Scientist: The site on this RidA family protein from Mucilaginibacter mixes lysines, polar amides and aromatic rings across helices and an adjoining loop. How does an antibody Fv cover the rings while satisfying the charges and hydrogen bonds around them?

The target sequence is: MIRSGLILLFFLATFSINASAQSVNTVRPYSVYKVSNGIVYTSGQVGISATTGKLVTTGFEAEVNEVMQNISRLLKESGSDFSSVINVVIYLKDINRYAEFNKVYTKYFNTPYPARTCIAVADLPLGASVEIAVTAEQKKHSN

The starting Fv is: VH: EVQLEQSGAELMKPGASVKISCKATGYTFTKFKIEWIKQRPGHSLEWIGEIDPEQGFTYYNEKVKGKVTFTADASSNTAYMQLSSLTSEDSAVYYCARNNFGFDYWGQGTTLTVSS VL: DIELTQSPATLSVTPGDSVSLSCRASQSVGNFLHWYQQKSHESPRLLIKYASELLSGIPSRFSGSGSGTDFTLSINSVETEDFGVYFCQQFYSATDTFGGGTKLDIK

Co-folded model of the target and the binder:
Amino acid sequence: MIRSGLILLFFLATFSINASAQSVNTVRPYSVYKVSNGIVYTSGQVGISATTGKLVTTGFEAEVNEVMQNISRLLKESGSDFSSVINVVIYLKDINRYAEFNKVYTKYFNTPYPARTCIAVADLPLGASVEIAVTAEQKKHSN
Amino acid sequence: EVQLEQSGAELMKPGASVKISCKATGYTFTKFKIEWIKQRPGHSLEWIGEIDPEQGFTYYNEKVKGKVTFTADASSNTAYMQLSSLTSEDSAVYYCARNNFGFDYWGQGTTLTVSS
Amino acid sequence: DIELTQSPATLSVTPGDSVSLSCRASQSVGNFLHWYQQKSHESPRLLIKYASELLSGIPSRFSGSGSGTDFTLSINSVETEDFGVYFCQQFYSATDTFGGGTKLDIK
Repeated sequence: MIRSGLILLFFLATFSINASAQSVNTVRPYSVYKVSNGIVYTSGQVGISATTGKLVTTGFEAEVNEVMQNISRLLKESGSDFSSVINVVIYLKDINRYAEFNKVYTKYFNTPYPARTCIAVADLPLGASVEIAVTAEQKKHSN
Repeated sequence: EVQLEQSGAELMKPGASVKISCKATGYTFTKFKIEWIKQRPGHSLEWIGEIDPEQGFTYYNEKVKGKVTFTADASSNTAYMQLSSLTSEDSAVYYCARNNFGFDYWGQGTTLTVSS
Repeated sequence: DIELTQSPATLSVTPGDSVSLSCRASQSVGNFLHWYQQKSHESPRLLIKYASELLSGIPSRFSGSGSGTDFTLSINSVETEDFGVYFCQQFYSATDTFGGGTKLDIK
């Protein structure tokens, strides 16, 4: 005779662990990141604070750093880091901030820099001023 | 082994210019930025700025705008910092450091004394 | 600029004591904080990256903790070679800044 209560407890504990470790929002029409053949593909990241759940509004540098920190978190979770980034796509709401963006951005990399695309856009989600996506190699699965 | 060797101490008069060198050995010079740091006696460390040795891209602390110029020579694996219009406030030890997600190797420092 | 306030300015201890050195940022820097040691007549040495990552070759008696605005460098059982000045550095902003330092002296 199988006892249903014991089975339910094990499933709940398993789901709780998986939900905590992944932190993925399944209601979105995209994954926060995907891994394929040792390559990490992040979704576009904006300057939403992981602590407050709100866009950082204390300045453009702070918003850029928050985006880069969000990417850093995703890279670490997926077994990578900024040294393994091979491609970066940057969307700026205001191209006149390109030099200011570069001042913050270059703190995250050694030379040579990853391949990069940076374009101006008409608007970004949630009132963001910058959005960034990266492609990186996993370090734990180094081929 | 990674090593950064700086040029020797300098004694300068106010208004002069000086160029401090930082020669890198033991790694691929163009792979990492070179940072420059000032330390006056009894004061903390003050970040001056950085250079990307491959592209020559420079970035300066706003406080030293117009005072300092960075250059790098990839053929000699040497970075340079030039200070102009020297005053007594420029008397300090100046360090170069390699940036590898932290200033992981430092030069021995170059003492600059500006006195009348 | 982001100001880093280190406390205490000087800490006098006997070898074998355990100590904690504080670094407080004027605004959040996430974990973008490094710790350095500078012994008398020497260049600074990197100890800890990203608030808590101990550099290879640094003794395990050193540890770092904190995030945001409040950071701590801990030394369990201070040894005679640990005396010197300790600096924190933030690299969250485009302009790096250092704290004023904490001098660790023998009592």

Colleague: Every structure and outcome here comes from computation, not measurement. Numbering runs sequentially along each chain, without an antibody scheme.

At the target's loop, the backbones of heavy-chain Thr30 and Lys31 hydrogen-bond to target Thr111, while heavy-chain Phe32, Asn100 and Phe101 gather around target Asn110. At the helices, light-chain Phe32 and Tyr92 provide packing, and light-chain Asp96 forms a salt bridge with target Lys107. This design is our template until a variant outranks it.

Scientist: Does binding get worse or better with heavy-chain p.Phe101Thr plus light-chain p.Gly30Phe and p.Tyr92Leu?

Colleague: Far worse, the prediction says. In the template, heavy-chain Phe101 lies against target Tyr108, Phe109 and Asn110, and light-chain Tyr92 against target Ala62 and Asn65. The variant has no reliable placement on the target. Losing those rings may remove packing, but new bulk at light-chain position 30 could also contribute.

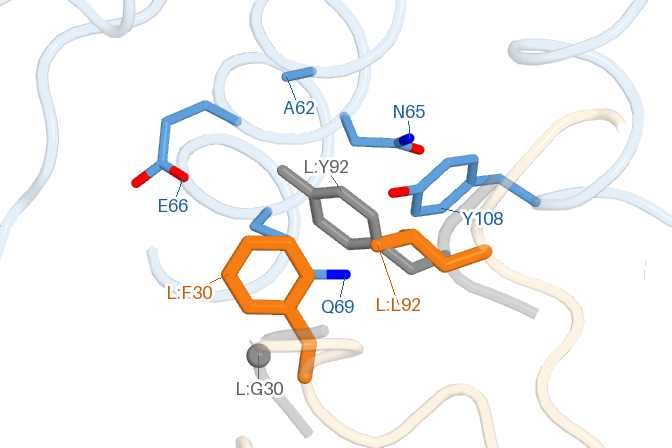
Light-chain p.Tyr92Leu and p.Gly30Phe near target Ala62, Asn65, Gln69 and Tyr108, with old side chains gray, new ones orange and target residues blue. In every panel, a dashed line is a polar contact in that particular model; the discussion ignores those that don't recur across predictions.

Scientist: Does heavy-chain p.Asn100Ser strengthen the hold on the target?

Colleague: No, predicted binding gets weaker. This CDR-H3 asparagine hydrogen-bonds to target Asn110. Serine is shorter and may not reach, though the variant's pose is too uncertain to confirm that.

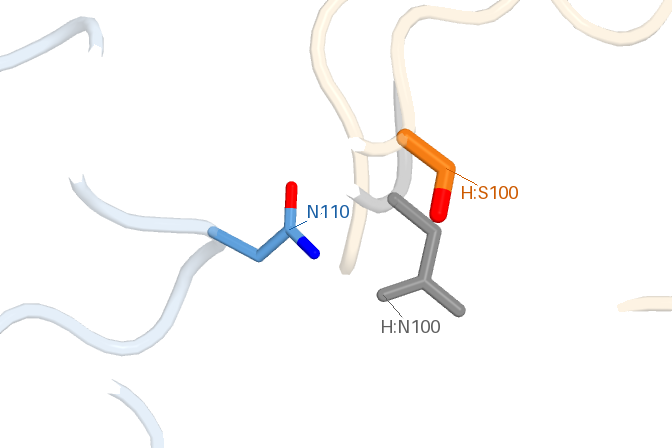
Heavy-chain p.Asn100Ser beside target Asn110.

Scientist: Would heavy-chain p.Phe32Asn with light-chain p.Tyr92Leu make the binder better?

Colleague: Probably not; it looks far worse, with no dependable model of the complex. The heavy chain gives up a CDR-H1 ring against target Asn110, and the light chain a CDR-L3 ring against target Ala62 and Asn65. Either loss could matter.

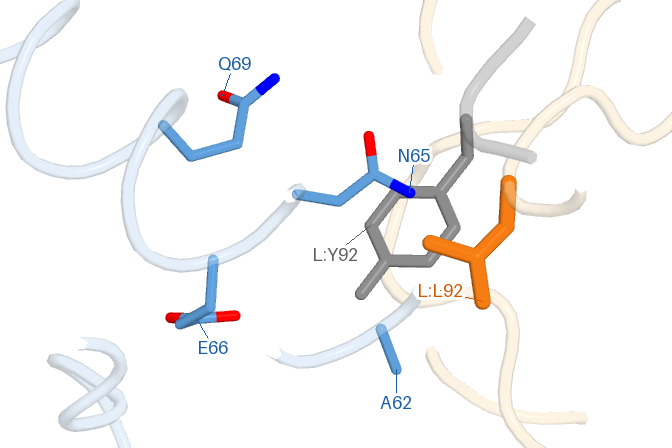
Light-chain p.Tyr92Leu with target Ala62, Asn65, Glu66 and Gln69.

Scientist: What is your verdict on light-chain p.Phe32Thr: a help, a hindrance, or neither?

Colleague: A large hindrance, as modelled. This CDR-L1 phenylalanine rests against target Gln69 and Tyr108, and the mutation alone leaves the complex without a trustworthy pose. I infer that a short, branched threonine cannot cover the same surface.

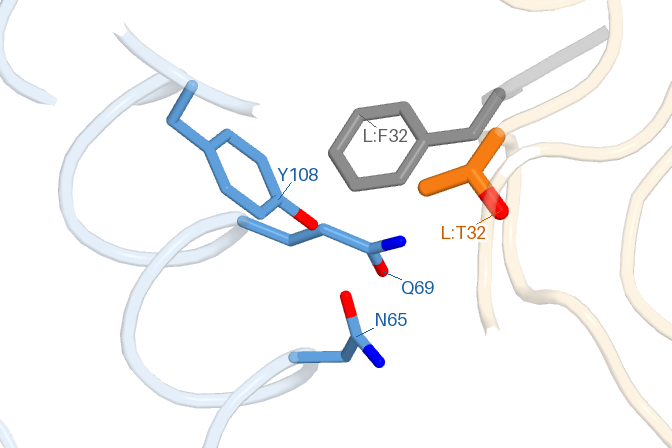
Light-chain p.Phe32Thr with target Asn65, Gln69 and Tyr108.

Scientist: Compared with the template, does binding improve with heavy-chain p.Glu50Tyr plus light-chain p.Gly30Phe and p.Phe91Gln?

Colleague: No, predicted binding declines sharply. Heavy-chain Glu50 has no consistent target contact, light-chain Gly30 only grazes target Gln69, and light-chain Phe91 only brushes target Lys107. Such slight contacts don't explain the drop, and the new ones can't be assigned.

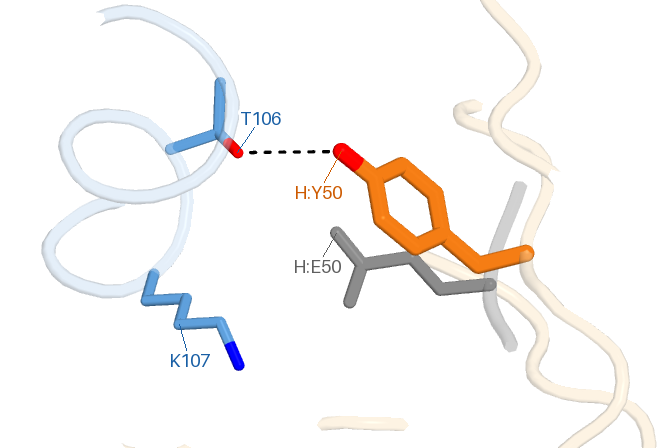
Heavy-chain p.Glu50Tyr near target Thr106 and Lys107.

Scientist: Rank heavy-chain p.Asn100Arg and p.Phe101Leu, plus light-chain p.Tyr92Phe, against the template. Which binds more strongly?

Colleague: The template, by a wide predicted margin. CDR-H3 trades both its hydrogen-bonding amide and its ring beside target Asn110, while the light chain loses a hydroxyl. Arginine may be too long there, but the pose is unresolved and the mutations can't be separated.

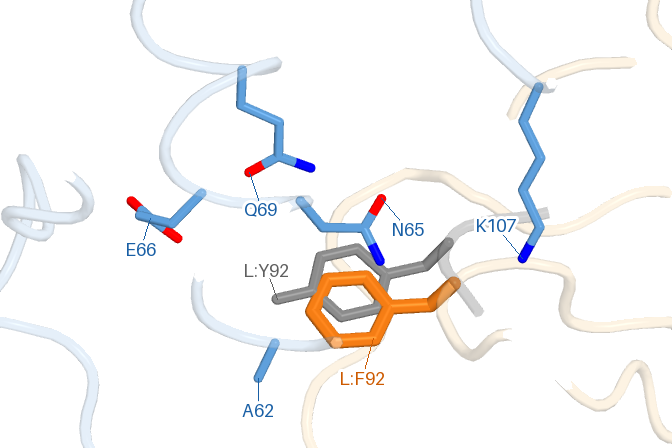
Light-chain p.Tyr92Phe with target Ala62, Asn65, Glu66, Gln69 and Lys107.

Scientist: Is binding worse or better with heavy-chain p.Phe32Leu and light-chain p.Tyr92His?

Colleague: Far worse is the expectation. Leucine lacks the flat face that meets target Asn110, and histidine offers target Ala62 and Asn65 a smaller ring. Both might loosen the packing, although no clear arrangement emerges to show it.

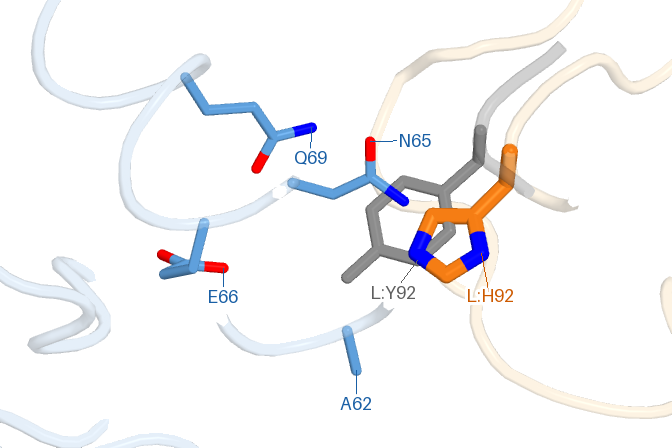
Light-chain p.Tyr92His with target Ala62, Asn65, Glu66 and Gln69.

Scientist: Does heavy-chain p.Glu54Arg strengthen the binder's grip?

Colleague: Yes, it strengthens predicted binding. The CDR-H2 glutamate hardly reaches target Thr111 and Pro112, whereas arginine settles against that proline. Its longer side chain plausibly adds packing surface, and no new salt bridge appears. This variant becomes the template.

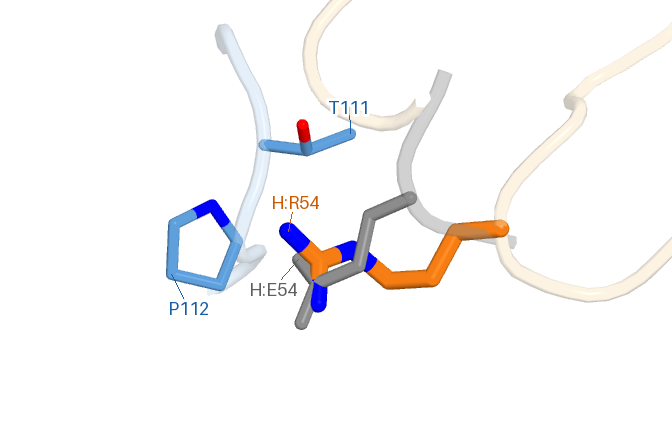
Heavy-chain p.Glu54Arg beside target Thr111 and Pro112.

Scientist: Would heavy-chain p.Asp52Ser and p.Phe57Tyr, with light-chain p.Phe91Ala, make it better?

Colleague: Probably, yes. Heavy-chain Asp52 only skims target Tyr113 in this template, but serine hydrogen-bonds to it, and heavy-chain Gln55 now leans on it too. Heavy-chain Tyr57 reaches target Asn102, where phenylalanine has no steady partner. Light-chain position 91 bonds to target Lys107 through its backbone, before and after. A closer CDR-H2 fit may explain the gain, though no mutation is isolated. All three are carried forward.

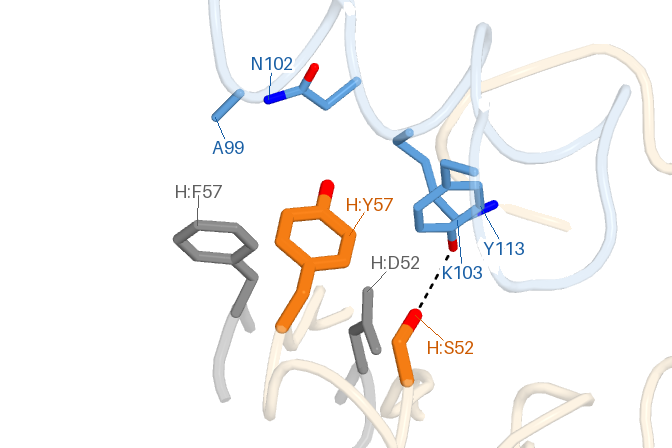
Heavy-chain p.Asp52Ser and p.Phe57Tyr with target Ala99, Asn102, Lys103 and Tyr113.

Scientist: Are heavy-chain p.Gln55Asn and light-chain p.Asp96Phe together a help, a hindrance, or neither?

Colleague: A major hindrance, by prediction. In this template, light-chain Asp96 forms salt bridges with target Lys103 and Lys107, which phenylalanine cannot do. Shortening heavy-chain Gln55 may also withdraw it from target Tyr113. I suspect the lost charge, but the variant has no credible pose and either mutation could contribute.

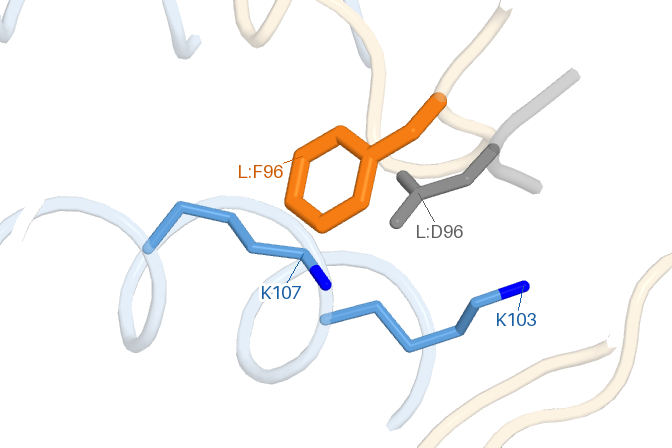
Light-chain p.Asp96Phe with target Lys103 and Lys107.

Scientist: Does binding improve on the template with heavy-chain p.Gln55Glu and p.Tyr57Phe plus light-chain p.Ala94Val?

Colleague: No, computed binding declines. Light-chain Ala94 makes backbone hydrogen bonds to target Glu61 and Lys103; valine loses them while touching target Lys103 and Val104. Heavy-chain position 57 shifts from target Asn102 to Tyr113, and heavy-chain Glu55 meets target Thr111 as well as Tyr113. The new packing may not repay the lost bonds.

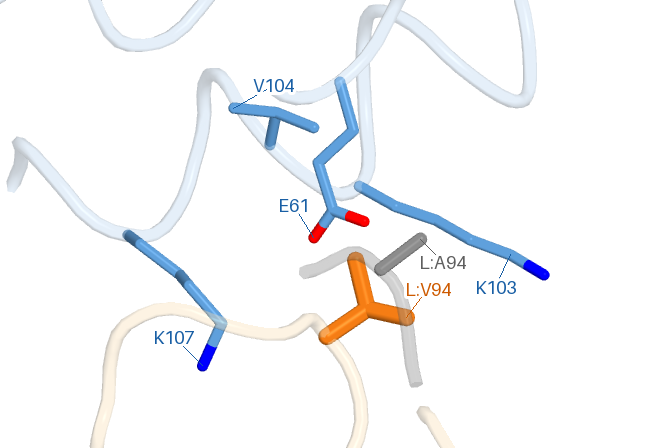
Light-chain p.Ala94Val with target Glu61, Lys103, Val104 and Lys107.

Scientist: Which binds more strongly, the template or a variant with heavy-chain p.Phe32Leu, p.Tyr57Asn and p.Phe101His?

Colleague: The template is predicted to be far stronger. The original rings meet target Asn110, Asn102 and the Tyr108 to Asn110 stretch, respectively. Every replacement is smaller, so lost packing is a reasonable guess, but the variant can't be positioned with confidence.

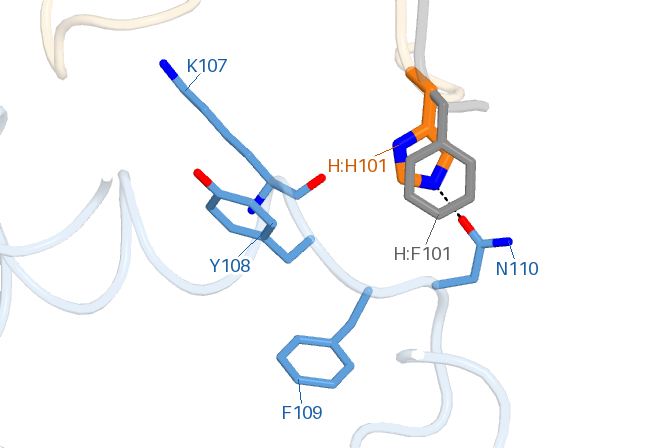
Heavy-chain p.Phe101His with target Lys107, Tyr108, Phe109 and Asn110.

Scientist: Does binding get worse or better with heavy-chain p.Glu50Phe and p.Ser52Met plus light-chain p.Ala94Lys?

Colleague: Much worse, as computed. Heavy-chain Glu50 and light-chain Ala94 both touch target Lys103 in this template, so removing an acid and adding a lysine could create repulsion. Methionine also lacks the hydroxyl that heavy-chain Ser52 offers target Tyr113. Without a settled pose, these remain inferences.

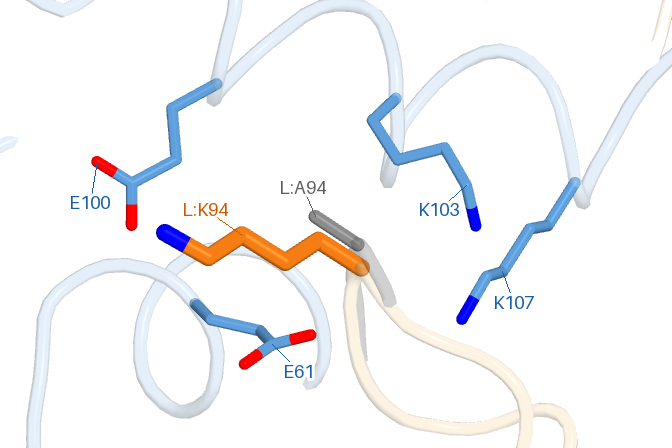
Light-chain p.Ala94Lys with target Glu61, Glu100, Lys103 and Lys107.

Scientist: Do heavy-chain p.Lys31Thr, p.Phe32Leu and p.Gln55Phe strengthen the hold?

Colleague: No, modelled binding gets far weaker, and the placement becomes unreliable. Heavy-chain Lys31 bonds to target Thr111 through its backbone, which threonine could in principle preserve. Altered packing against target Asn110 or Tyr113 may matter more, but this trial cannot tell.

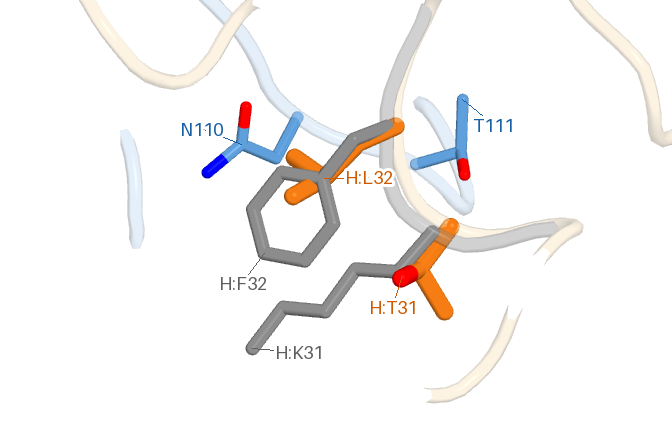
Heavy-chain p.Lys31Thr and p.Phe32Leu, laid onto the template's pose, beside target Asn110 and Thr111.

Scientist: Would heavy-chain p.Phe32Tyr with light-chain p.Gly30Ser make a better binder?

Colleague: Probably, yes. Tyrosine keeps a ring against target Asn110. Light-chain Gly30 has no lasting contact here, whereas serine hydrogen-bonds to target Gln69. Adding a polar contact while preserving the packing plausibly explains the predicted gain, which belongs to the pair. Both join the template.

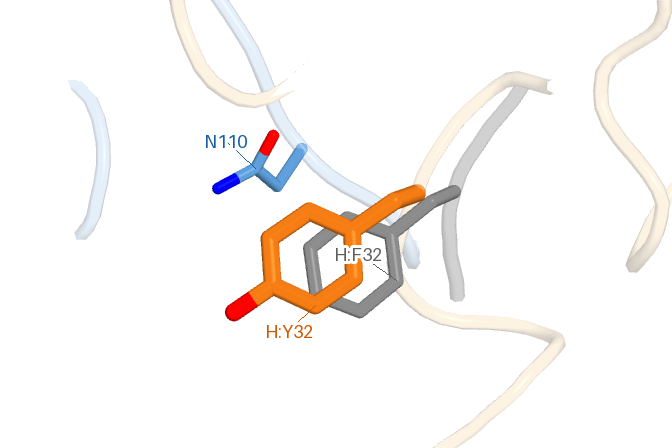
Heavy-chain p.Phe32Tyr beside target Asn110.

Scientist: Your verdict on heavy-chain p.Tyr59Asn with light-chain p.Phe32His: help, hindrance, or neither?

Colleague: A help, according to the prediction. Light-chain His32 keeps a ring on target Tyr108 but leaves target Gln69. Heavy-chain Asn59 still touches target Lys103, which gains a salt bridge to heavy-chain framework Glu62 and loses contact with heavy-chain Trp47 and Glu50. Heavy-chain Lys33 trades a hydrogen bond to the target Thr106 side chain for one to the target Phe109 backbone, and heavy-chain Ser52 gains packing against target Tyr113.

The smaller asparagine may leave room for the salt bridge, but neither mutation is tested alone. Both are kept.

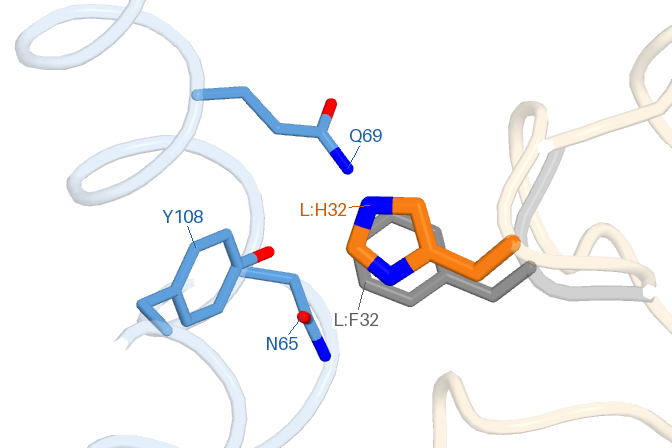
Light-chain p.Phe32His with target Asn65, Gln69 and Tyr108.

Scientist: Against that template, does light-chain p.Ser30Leu improve binding?

Colleague: No, predicted binding is on a par. Leucine rests against target Gln69 in place of serine's hydrogen bond, and light-chain His32 now bonds to that glutamine. Heavy-chain Arg54 loses its contact with target Pro112. The gains and losses seem to cancel, so serine stays.

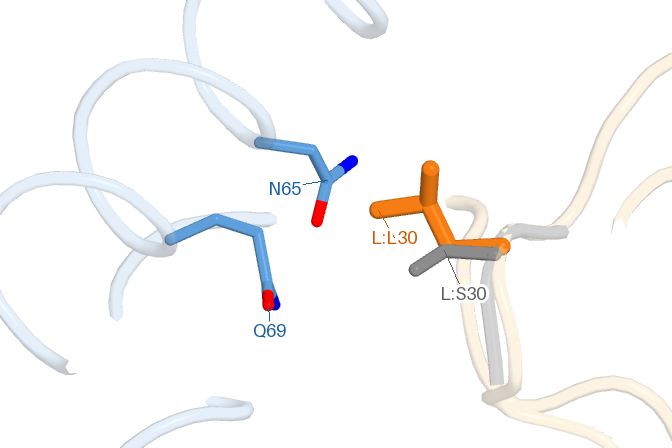
Light-chain p.Ser30Leu with target Asn65 and Gln69.

Scientist: Which design is best overall?

Colleague: The one combining heavy-chain p.Phe32Tyr, p.Asp52Ser, p.Glu54Arg, p.Phe57Tyr and p.Tyr59Asn with light-chain p.Gly30Ser, p.Phe32His and p.Phe91Ala. It ranks far above the start, and its interface is confidently predicted.

Its sequence is: VH: EVQLEQSGAELMKPGASVKISCKATGYTFTKYKIEWIKQRPGHSLEWIGEISPRQGYTNYNEKVKGKVTFTADASSNTAYMQLSSLTSEDSAVYYCARNNFGFDYWGQGTTLTVSS VL: DIELTQSPATLSVTPGDSVSLSCRASQSVSNHLHWYQQKSHESPRLLIKYASELLSGIPSRFSGSGSGTDFTLSINSVETEDFGVYFCQQAYSATDTFGGGTKLDIK

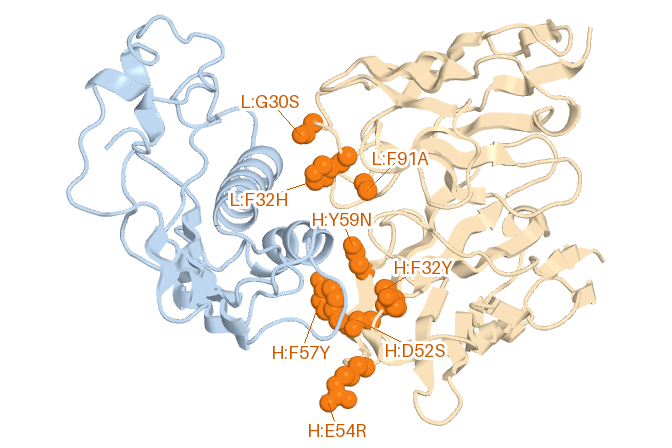
The whole final complex, with the target pale blue, the binder pale orange and side chains that differ from the start as orange spheres.

Scientist: So what does this target want from a binder?

Colleague: Around target Asn110, the predictions favor an asparagine at heavy-chain position 100, flanked by phenylalanine or tyrosine at heavy-chain 32 and phenylalanine at heavy-chain 101, though those rings are only changed alongside other mutations. The CDR-H1 backbone holds target Thr111. Farther along the loop, they favor long heavy-chain Arg54 against target Pro112, with small heavy-chain Ser52 and polar Gln55 at target Tyr113.

Along the helices, they favor a ring at light-chain 32 against target Tyr108, and keeping light-chain Tyr92 against target Ala62 and Asn65. Target Gln69 accepts serine or leucine at light-chain 30. Target Lys103 and Lys107 are met by acids, heavy-chain Glu62 and light-chain Asp96, with small light-chain Ala94 nearby.

The clearest predicted things to avoid are threonine at light-chain 32 and serine at heavy-chain 100, each unfavorable alone. Combined trials also caution against shrinking the rings around target Asn110 or replacing light-chain Tyr92, and against removing acids or adding bulk or positive charge near the target's lysines.